Student: The binder, an antibody Fv, covers a mostly helical surface of hemerythrin. Numbering runs sequentially along each chain.
Target: MGKHAIPEPYKWNDSFQVFYDSIDKQHQGLFDGVFAVEKAPGDGGKLAALVKIVGDHFSAEEAMMTAKNYPAFSDHKAKHDEFLGTIKGLSAPVDGKTVDFAKDWLVNHIKEIDFGYKGKL
Starting design: VH: QVQLVQSGAEVKKPGASVKVSCKASGYTYDRYYNNWVRQAPGQGLEWIGVIFFVLNLTWLDQKFKDRVTITVDKSTSTAYMELSSLRSEDTAVYYCARSDYDLLYIDYWGQGTLVTVSS VL: EIVLTQSPATLSLSPGERATLSCRASESSSESFPARLNWFQQKPGQPPKLLIHAASRLFSGVPSRFSGSGSGTDFTLTISSLEPEDFAVYFCQQHNVKSKTFGGGTKVEIK

Computed backbone of the complex, before any changes:
Amino acid sequence: MGKHAIPEPYKWNDSFQVFYDSIDKQHQGLFDGVFAVEKAPGDGGKLAALVKIVGDHFSAEEAMMTAKNYPAFSDHKAKHDEFLGTIKGLSAPVDGKTVDFAKDWLVNHIKEIDFGYKGKL
Amino acid sequence: QVQLVQSGAEVKKPGASVKVSCKASGYTYDRYYNNWVRQAPGQGLEWIGVIFFVLNLTWLDQKFKDRVTITVDKSTSTAYMELSSLRSEDTAVYYCARSDYDLLYIDYWGQGTLVTVSS
Amino acid sequence: EIVLTQSPATLSLSPGERATLSCRASESSSESFPARLNWFQQKPGQPPKLLIHAASRLFSGVPSRFSGSGSGTDFTLTISSLEPEDFAVYFCQQHNVKSKTFGGGTKVEIK
Repeated sequence: MGKHAIPEPYKWNDSFQVFYDSIDKQHQGLFDGVFAVEKAPGDGGKLAALVKIVGDHFSAEEAMMTAKNYPAFSDHKAKHDEFLGTIKGLSAPVDGKTVDFAKDWLVNHIKEIDFGYKGKL
Repeated sequence: QVQLVQSGAEVKKPGASVKVSCKASGYTYDRYYNNWVRQAPGQGLEWIGVIFFVLNLTWLDQKFKDRVTITVDKSTSTAYMELSSLRSEDTAVYYCARSDYDLLYIDYWGQGTLVTVSS
Repeated sequence: EIVLTQSPATLSLSPGERATLSCRASESSSESFPARLNWFQQKPGQPPKLLIHAASRLFSGVPSRFSGSGSGTDFTLTISSLEPEDFAVYFCQQHNVKSKTFGGGTKVEIK
């Protein structure tokens, strides 16, 4: 689906580094959150936790962008808003195709979009 | 080659329903939204709703929420839009149109389906 | 809810002239971000065709005489020198996954 390979098992690794300690840590939490939903797709609590950590991460990342007047902030935020709006519509049980969508989105968002701010925040 | 091919023109009476089909070819629908937009004769474009079928999520404009159902048949790569309780003001060309989940624009449109509602 | 107001409703011009079309969003900068603002061309009997996305980015295959600009609530489509095929209706559109809004259109017609 996307341009970048989805790691198996689904876990953050050094190829995803953006070199901001807080953001890299938050990205690790997102990988863990998606993996938790995959392992317990009927658990609405894990889905709700994933939605929350995604929203919190987007807010923190956007704040770093606005603090530095990052030129691509509006494009970046629009992509965040679309994904967050989409996953807020999900319900448990979460099927395998939905998990695959979330995995693919996160991998490609980091490597295609987040990498754009390396060294600039 | 990406194509969206819609079903043919329909003539309906007030109070009836119409179901317009939109067959996709040349792409897999797993990363695309399927939008529905209508245009009354001589008028502008009006968004009806959308389905992100891989996630089984549908959003409808509030104006249509009670009268429109959007569905997809995965085995035929075909989306459907059904509009019920037809009125004369529903006379329009109905378009299906796709958008990528990660891009903020519609890139391909079907050819349109004229629905005429008359007594 | 975003309302897009286009002006003028009709623009009567000759081939070779410059066309300037306006689109104004009713509110909310987060909902009217340039990233969400698109322009479409529509000819009679045809579906719309994408010209400009993200307020200013030319879609693939669209001639360079088309350009877009704007931010906040005010957006502009410019056709630097009208060709015969450019006499059509132009719509601005705001894109959100949960809703899409179209402007009422500007008809560019031959003088």

Tutor: The structures are computed, not measured, and every change in binding is a model's prediction.

Student: Heavy-chain Leu57 rests against target Thr86, Gly89 and Leu90, and light-chain Arg57 forms a salt bridge with target Asp75. What does heavy-chain L57D + light-chain R57S do to binding?

Tutor: It greatly impairs predicted binding, leaving no reliable pose. Charging a hydrophobic contact or removing the salt bridge could be responsible. The starting design remains the baseline.

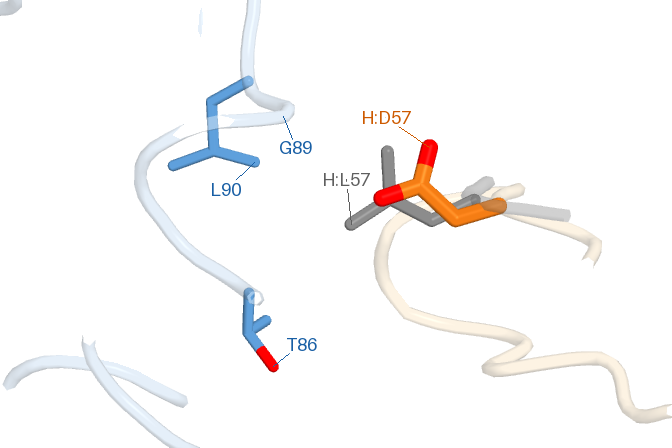
Heavy-chain L57D near target Thr86, Gly89 and Leu90, with the old side chain gray, the new one orange and target residues blue. Only one of the repeated predictions is pictured each time, with dashes for its possible hydrogen bonds; the discussion ignores those that don't recur across predictions.

Student: Light-chain Glu31 has no stable contact, while light-chain Val97 touches target Glu82 and makes a backbone hydrogen bond there. Would E31P + V97L hold the target more firmly?

Tutor: Yes, more firmly in the model, and this becomes the baseline. The proline meets target Phe73 and Lys77, with a backbone hydrogen bond to Ser74. The leucine lies against target Glu82 and Gly85. Added packing from either edit may explain the gain.

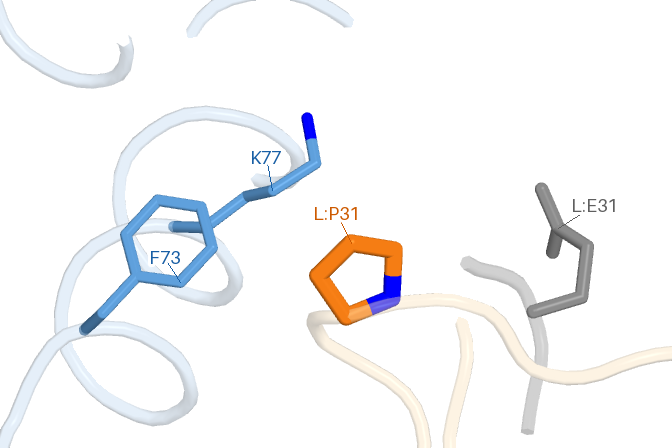
Light-chain E31P near target Phe73 and Lys77, with the old binder overlaid on the new pose.

Student: Heavy-chain Arg31 now pairs with target Asp104. Heavy-chain Tyr101 contacts target Glu82 and Phe101, and hydrogen-bonds to Thr86 and the Glu82 backbone. Does R31I + Y101V bind better?

Tutor: No, predicted binding is far worse, with no dependable pose. Losing the salt bridge, the tyrosine's ring and hydroxyl, or both is the likely cause.

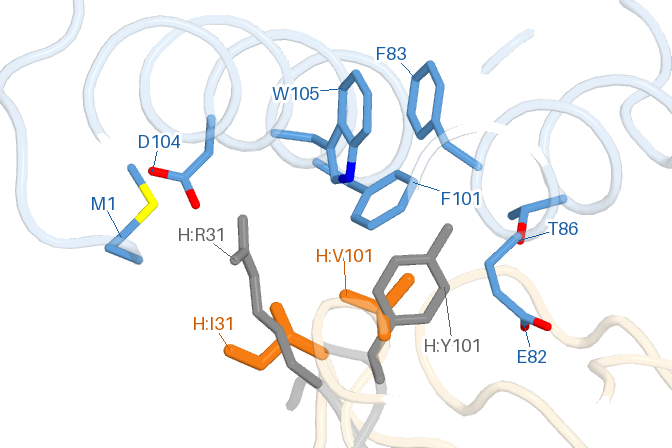
Heavy-chain R31I + Y101V near target Glu82, Thr86, Phe101 and Asp104.

Student: Light-chain Pro34 only grazes target Ser74. Is P34S likely to make the binder stickier?

Tutor: No, it is expected to be less sticky, although the serine hydrogen-bonds to target Ser74. Proline's stiffening of the loop may be worth more than that bond.

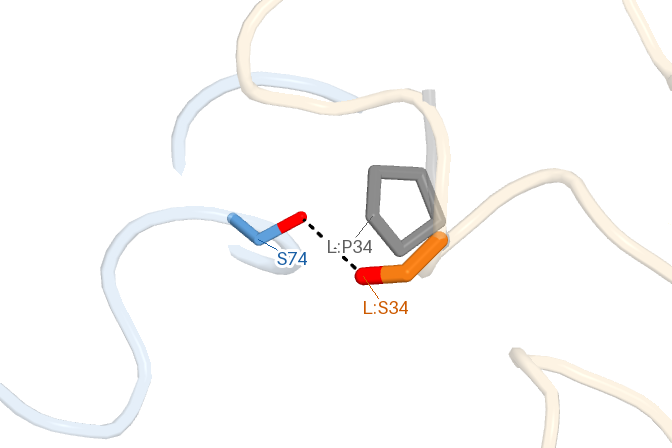
Light-chain P34S beside target Ser74.

Student: Heavy-chain Asp102 makes a backbone hydrogen bond with target Lys79, and heavy-chain Leu104 leans on target Glu82. How does D102T + L104V affect binding?

Tutor: It severely impairs modelled binding, and no trustworthy pose emerges. Both replacements branch near the backbone and might distort the loop, and valine has less reach than leucine. This variant cannot separate their effects.

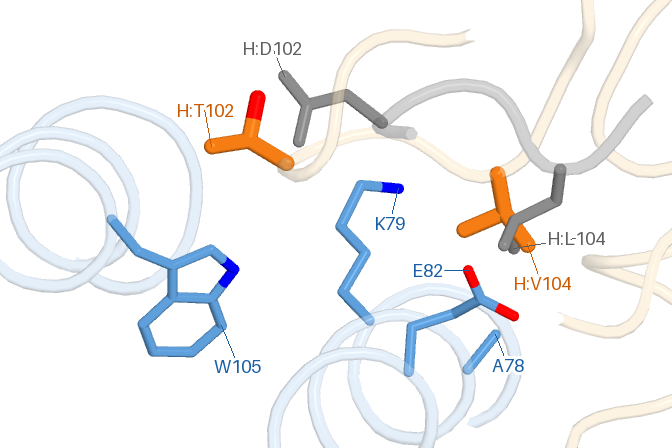
Heavy-chain D102T + L104V near target Ala78, Lys79, Glu82 and Trp105.

Student: Heavy-chain Val54 brushes target Lys97. Would V54N give a firmer hold?

Tutor: No, the predicted hold is much weaker. Asparagine brushes the same lysine, so the contacts don't explain the drop.

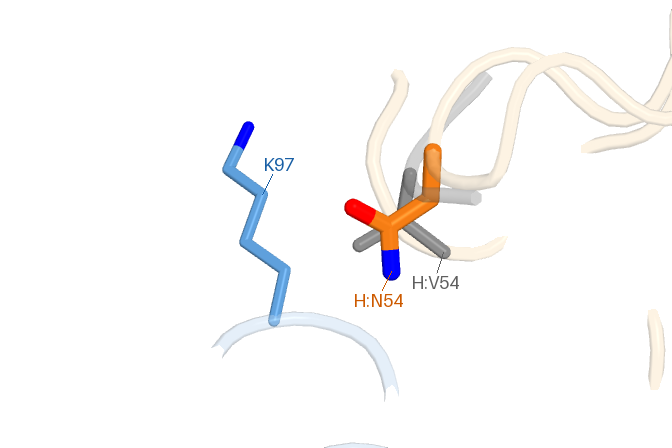
Heavy-chain V54N beside target Lys97.

Student: Heavy-chain Arg31 has its salt bridge to target Asp104, and light-chain Arg36 touches target Ala78. Does heavy-chain R31N + light-chain R36S improve binding?

Tutor: No, computed binding stays about the same, and the baseline stands. The asparagine touches target Met1, and the serine has no lasting contact. The binder sits differently, which may offset the lost interactions.

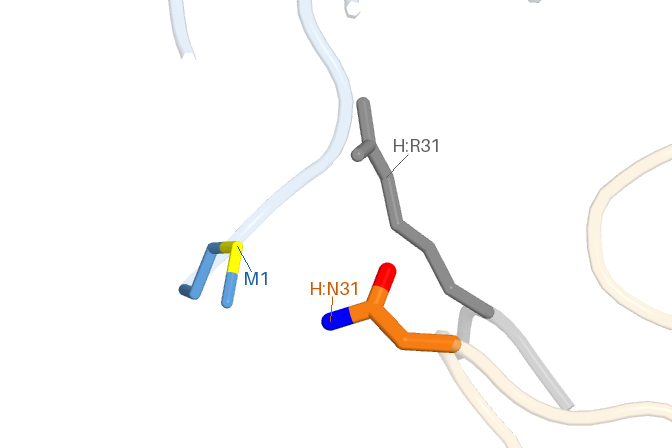
Heavy-chain R31N near target Met1, with the old binder overlaid on the new pose.

Student: Light-chain Ser32 nestles against target Lys77 and Ala78 and hydrogen-bonds to Asp81. Is S32V likely to be stickier?

Tutor: No, it is predicted to be far less sticky. Valine keeps no stable contact, and neighboring light-chain Pro31 loses target Ser74 and Lys77. This spot seems to suit a small side chain that can donate a hydrogen bond.

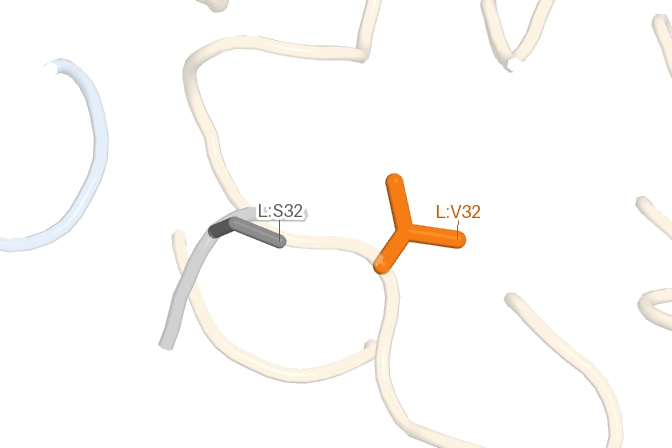
Light-chain S32V, with the old binder overlaid on the new pose.

Student: Heavy-chain Tyr33 hydrogen-bonds to target Glu82. What is the effect of Y33L?

Tutor: It improves predicted binding and joins the baseline. Yet leucine makes no consistent contact. Heavy-chain Phe52 also loses target Thr86, light-chain Ser32 its bond to target Asp81, and light-chain Leu97 its contact with target Gly85. The contacts leave this gain unexplained.

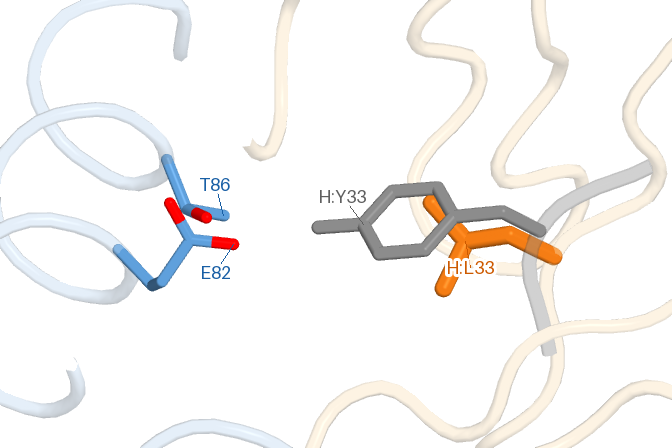
Heavy-chain Y33L near target Glu82 and Thr86.

Student: Heavy-chain Leu103 has no regular target contact, and light-chain Pro34 still grazes target Ser74. Would heavy-chain L103E + light-chain P34S hold on more firmly?

Tutor: No, less firmly in the model. The glutamate finds no partner, while the serine again bonds to target Ser74. Light-chain Ala35 loses its backbone bond to that residue, and heavy-chain Tyr101 loses target Trp105. P34S is the likelier cause, since it also hurts alone.

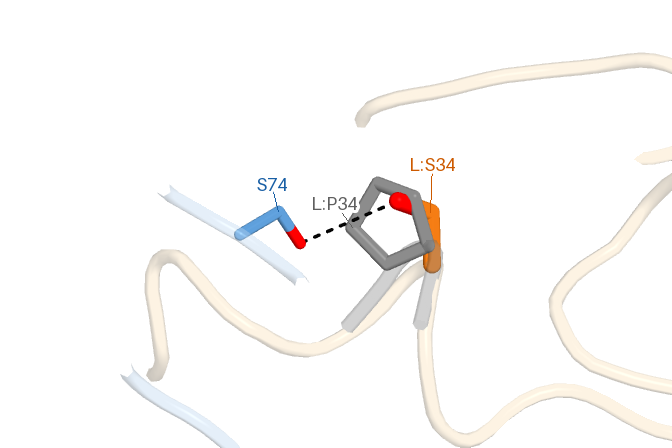
Light-chain P34S beside target Ser74.

Student: Neither heavy-chain Ser99 nor heavy-chain Leu103 steadily touches the target. Does S99K + L103E bind better?

Tutor: Yes, predicted binding goes up, and both edits enter the baseline. The lysine forms a salt bridge with target Glu82, while the new glutamate has no stable target contact. Light-chain His95 also gains a hydrogen bond and packing with Glu82, and heavy-chain Arg31 reaches target Phe101. Charge pairing is a plausible reason, though neither edit is tested alone.

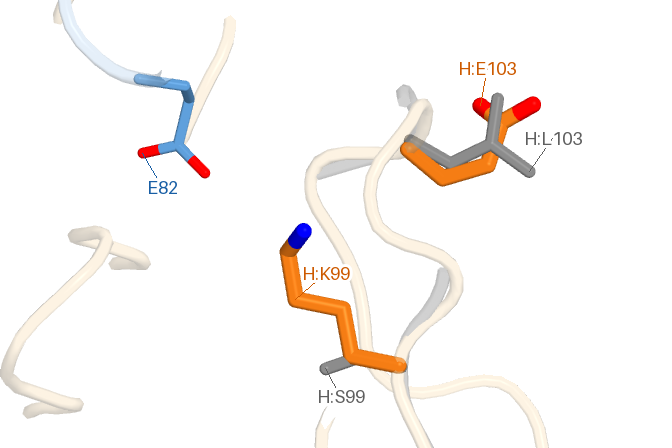
Heavy-chain S99K + L103E with target Glu82.

Student: Heavy-chain Lys99 now pairs with target Glu82, and heavy-chain Asp102 keeps its backbone bond to target Lys79. Is K99R + D102T likely to be stickier?

Tutor: No, expected binding is about unchanged, so the baseline stays. Arginine keeps the salt bridge, while threonine only skims target Lys79 and Trp105. Heavy-chain Tyr101 trades target Glu82 for Asp104, heavy-chain Glu103 pairs with target Lys79, and heavy-chain Arg31 loses target Phe101. Gains and losses may cancel. Threonine's tolerance here casts suspicion on heavy-chain L104V in the earlier pair, though the baseline differs.

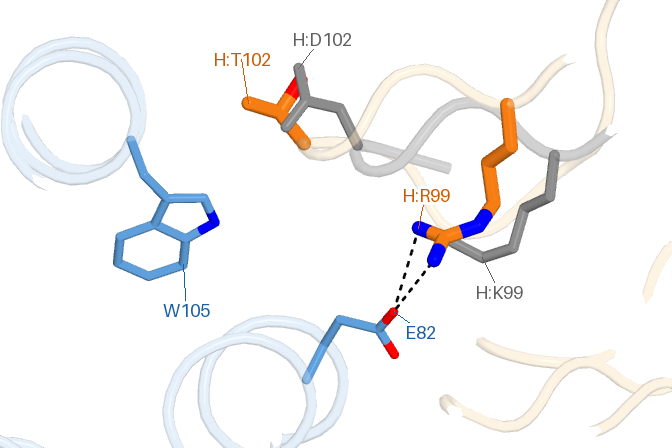
Heavy-chain K99R + D102T near target Glu82 and Trp105.

Student: Heavy-chain Phe52 sits against target Phe101. What does F52N do?

Tutor: It impairs computed binding. Asparagine has no lasting contact, heavy-chain Arg31 slips off target Phe101, and heavy-chain Tyr101 leaves target Glu82. New polar contacts with target Lys79, Asp104 and Trp105 apparently cannot replace the aromatic packing.

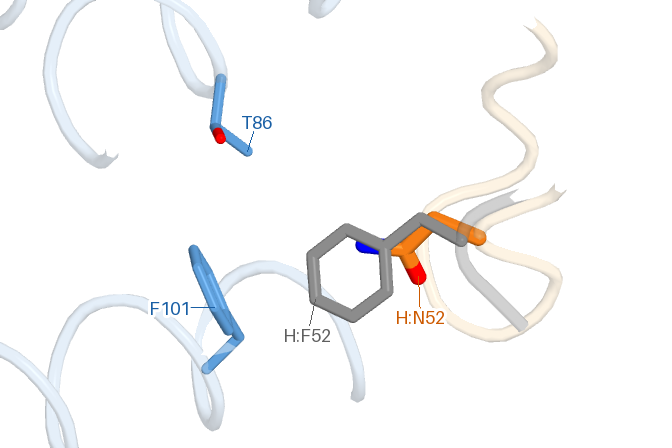
Heavy-chain F52N near target Thr86 and Phe101.

Student: Light-chain Ser30 lightly touches target Lys77 and Asp81. Light-chain Leu97 covers target Glu82, Gly85 and Thr86, with a backbone bond to Glu82. Would S30L + L97I grip more firmly?

Tutor: No, the modelled grip is about as firm as before, and neither edit is kept. The new leucine has no steady partner, and the isoleucine retains only target Glu82, backbone bond included, which may suffice. Heavy-chain Leu57 gains target Leu90, while heavy-chain Arg31 and Tyr101 lose some packing.

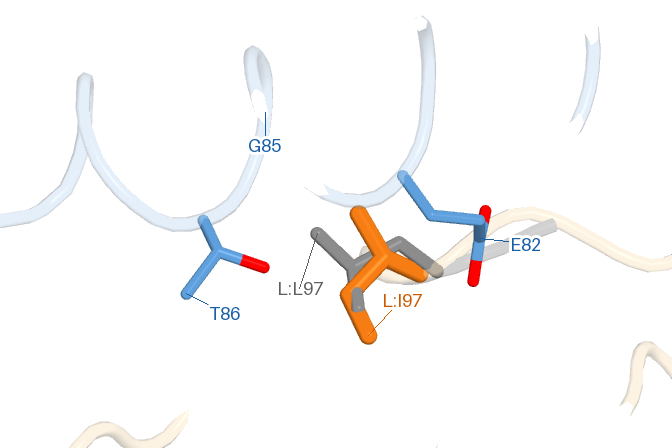
Light-chain L97I near target Glu82, Gly85 and Thr86.

Student: Light-chain Ser32 touches target Lys77 and Ala78 and again bonds to Asp81, while light-chain Leu97 has the contacts I just described. Does S32N + L97F bind better?

Tutor: No, it is predicted to bind worse. Asparagine shifts to target Ser74, where light-chain Ala35 loses its backbone bond. Phenylalanine keeps leucine's packing but loses the backbone bond to target Glu82. Either replacement may be too bulky.

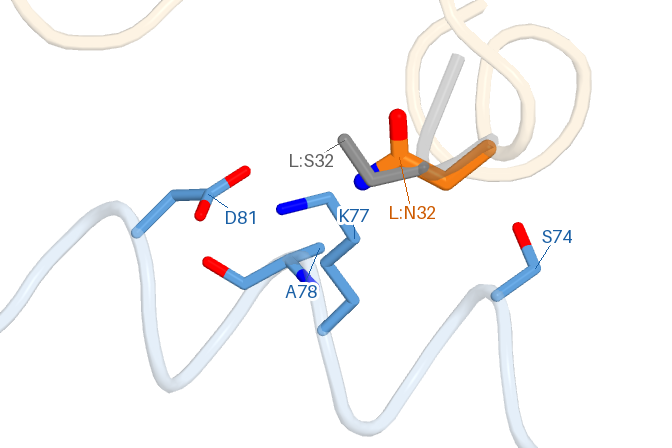
Light-chain S32N near target Ser74, Lys77, Ala78 and Asp81.

Student: Which design is best overall?

Tutor: The one with heavy-chain Y33L + S99K + L103E and light-chain E31P + V97L. Its predicted binding is far better than the start's, with a confidently modelled interface.
Final design: VH: QVQLVQSGAEVKKPGASVKVSCKASGYTYDRYLNNWVRQAPGQGLEWIGVIFFVLNLTWLDQKFKDRVTITVDKSTSTAYMELSSLRSEDTAVYYCARKDYDELYIDYWGQGTLVTVSS VL: EIVLTQSPATLSLSPGERATLSCRASESSSPSFPARLNWFQQKPGQPPKLLIHAASRLFSGVPSRFSGSGSGTDFTLTISSLEPEDFAVYFCQQHNLKSKTFGGGTKVEIK

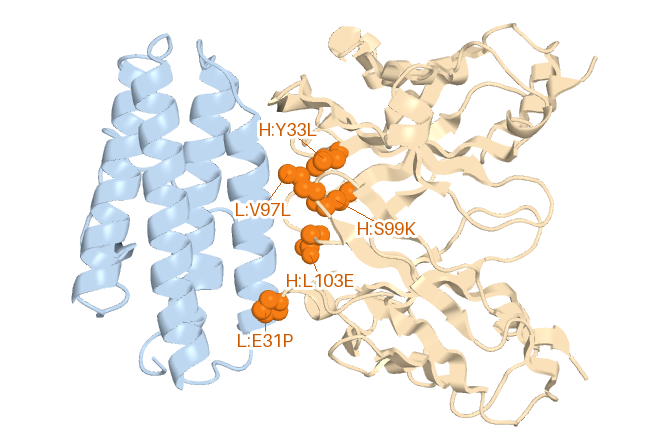
The final complex, with the target pale blue, the binder pale orange and side chains that differ from the start as orange spheres.

Student: What does this target want from a binder?

Tutor: Around target Phe101, the predictions favor aromatic and hydrophobic cover from heavy-chain Phe52, Leu55 and Tyr101, with heavy-chain Val54 beside target Lys97. At target Glu82, they favor a positive charge at heavy-chain 99, leucine at heavy-chain 104, and leucine or isoleucine at light-chain 97. Along target Phe73 to Asp81, they favor a light-chain loop with prolines at 31 and 34 and a small, polar serine at 32. Leucine also outdoes tyrosine at heavy-chain 33.

They disfavor asparagine at heavy-chain 52 or 54, valine at light-chain 32 and serine at light-chain 34. Paired edits also suggest caution about charging heavy-chain Leu57 or shrinking heavy-chain Tyr101 or Leu104.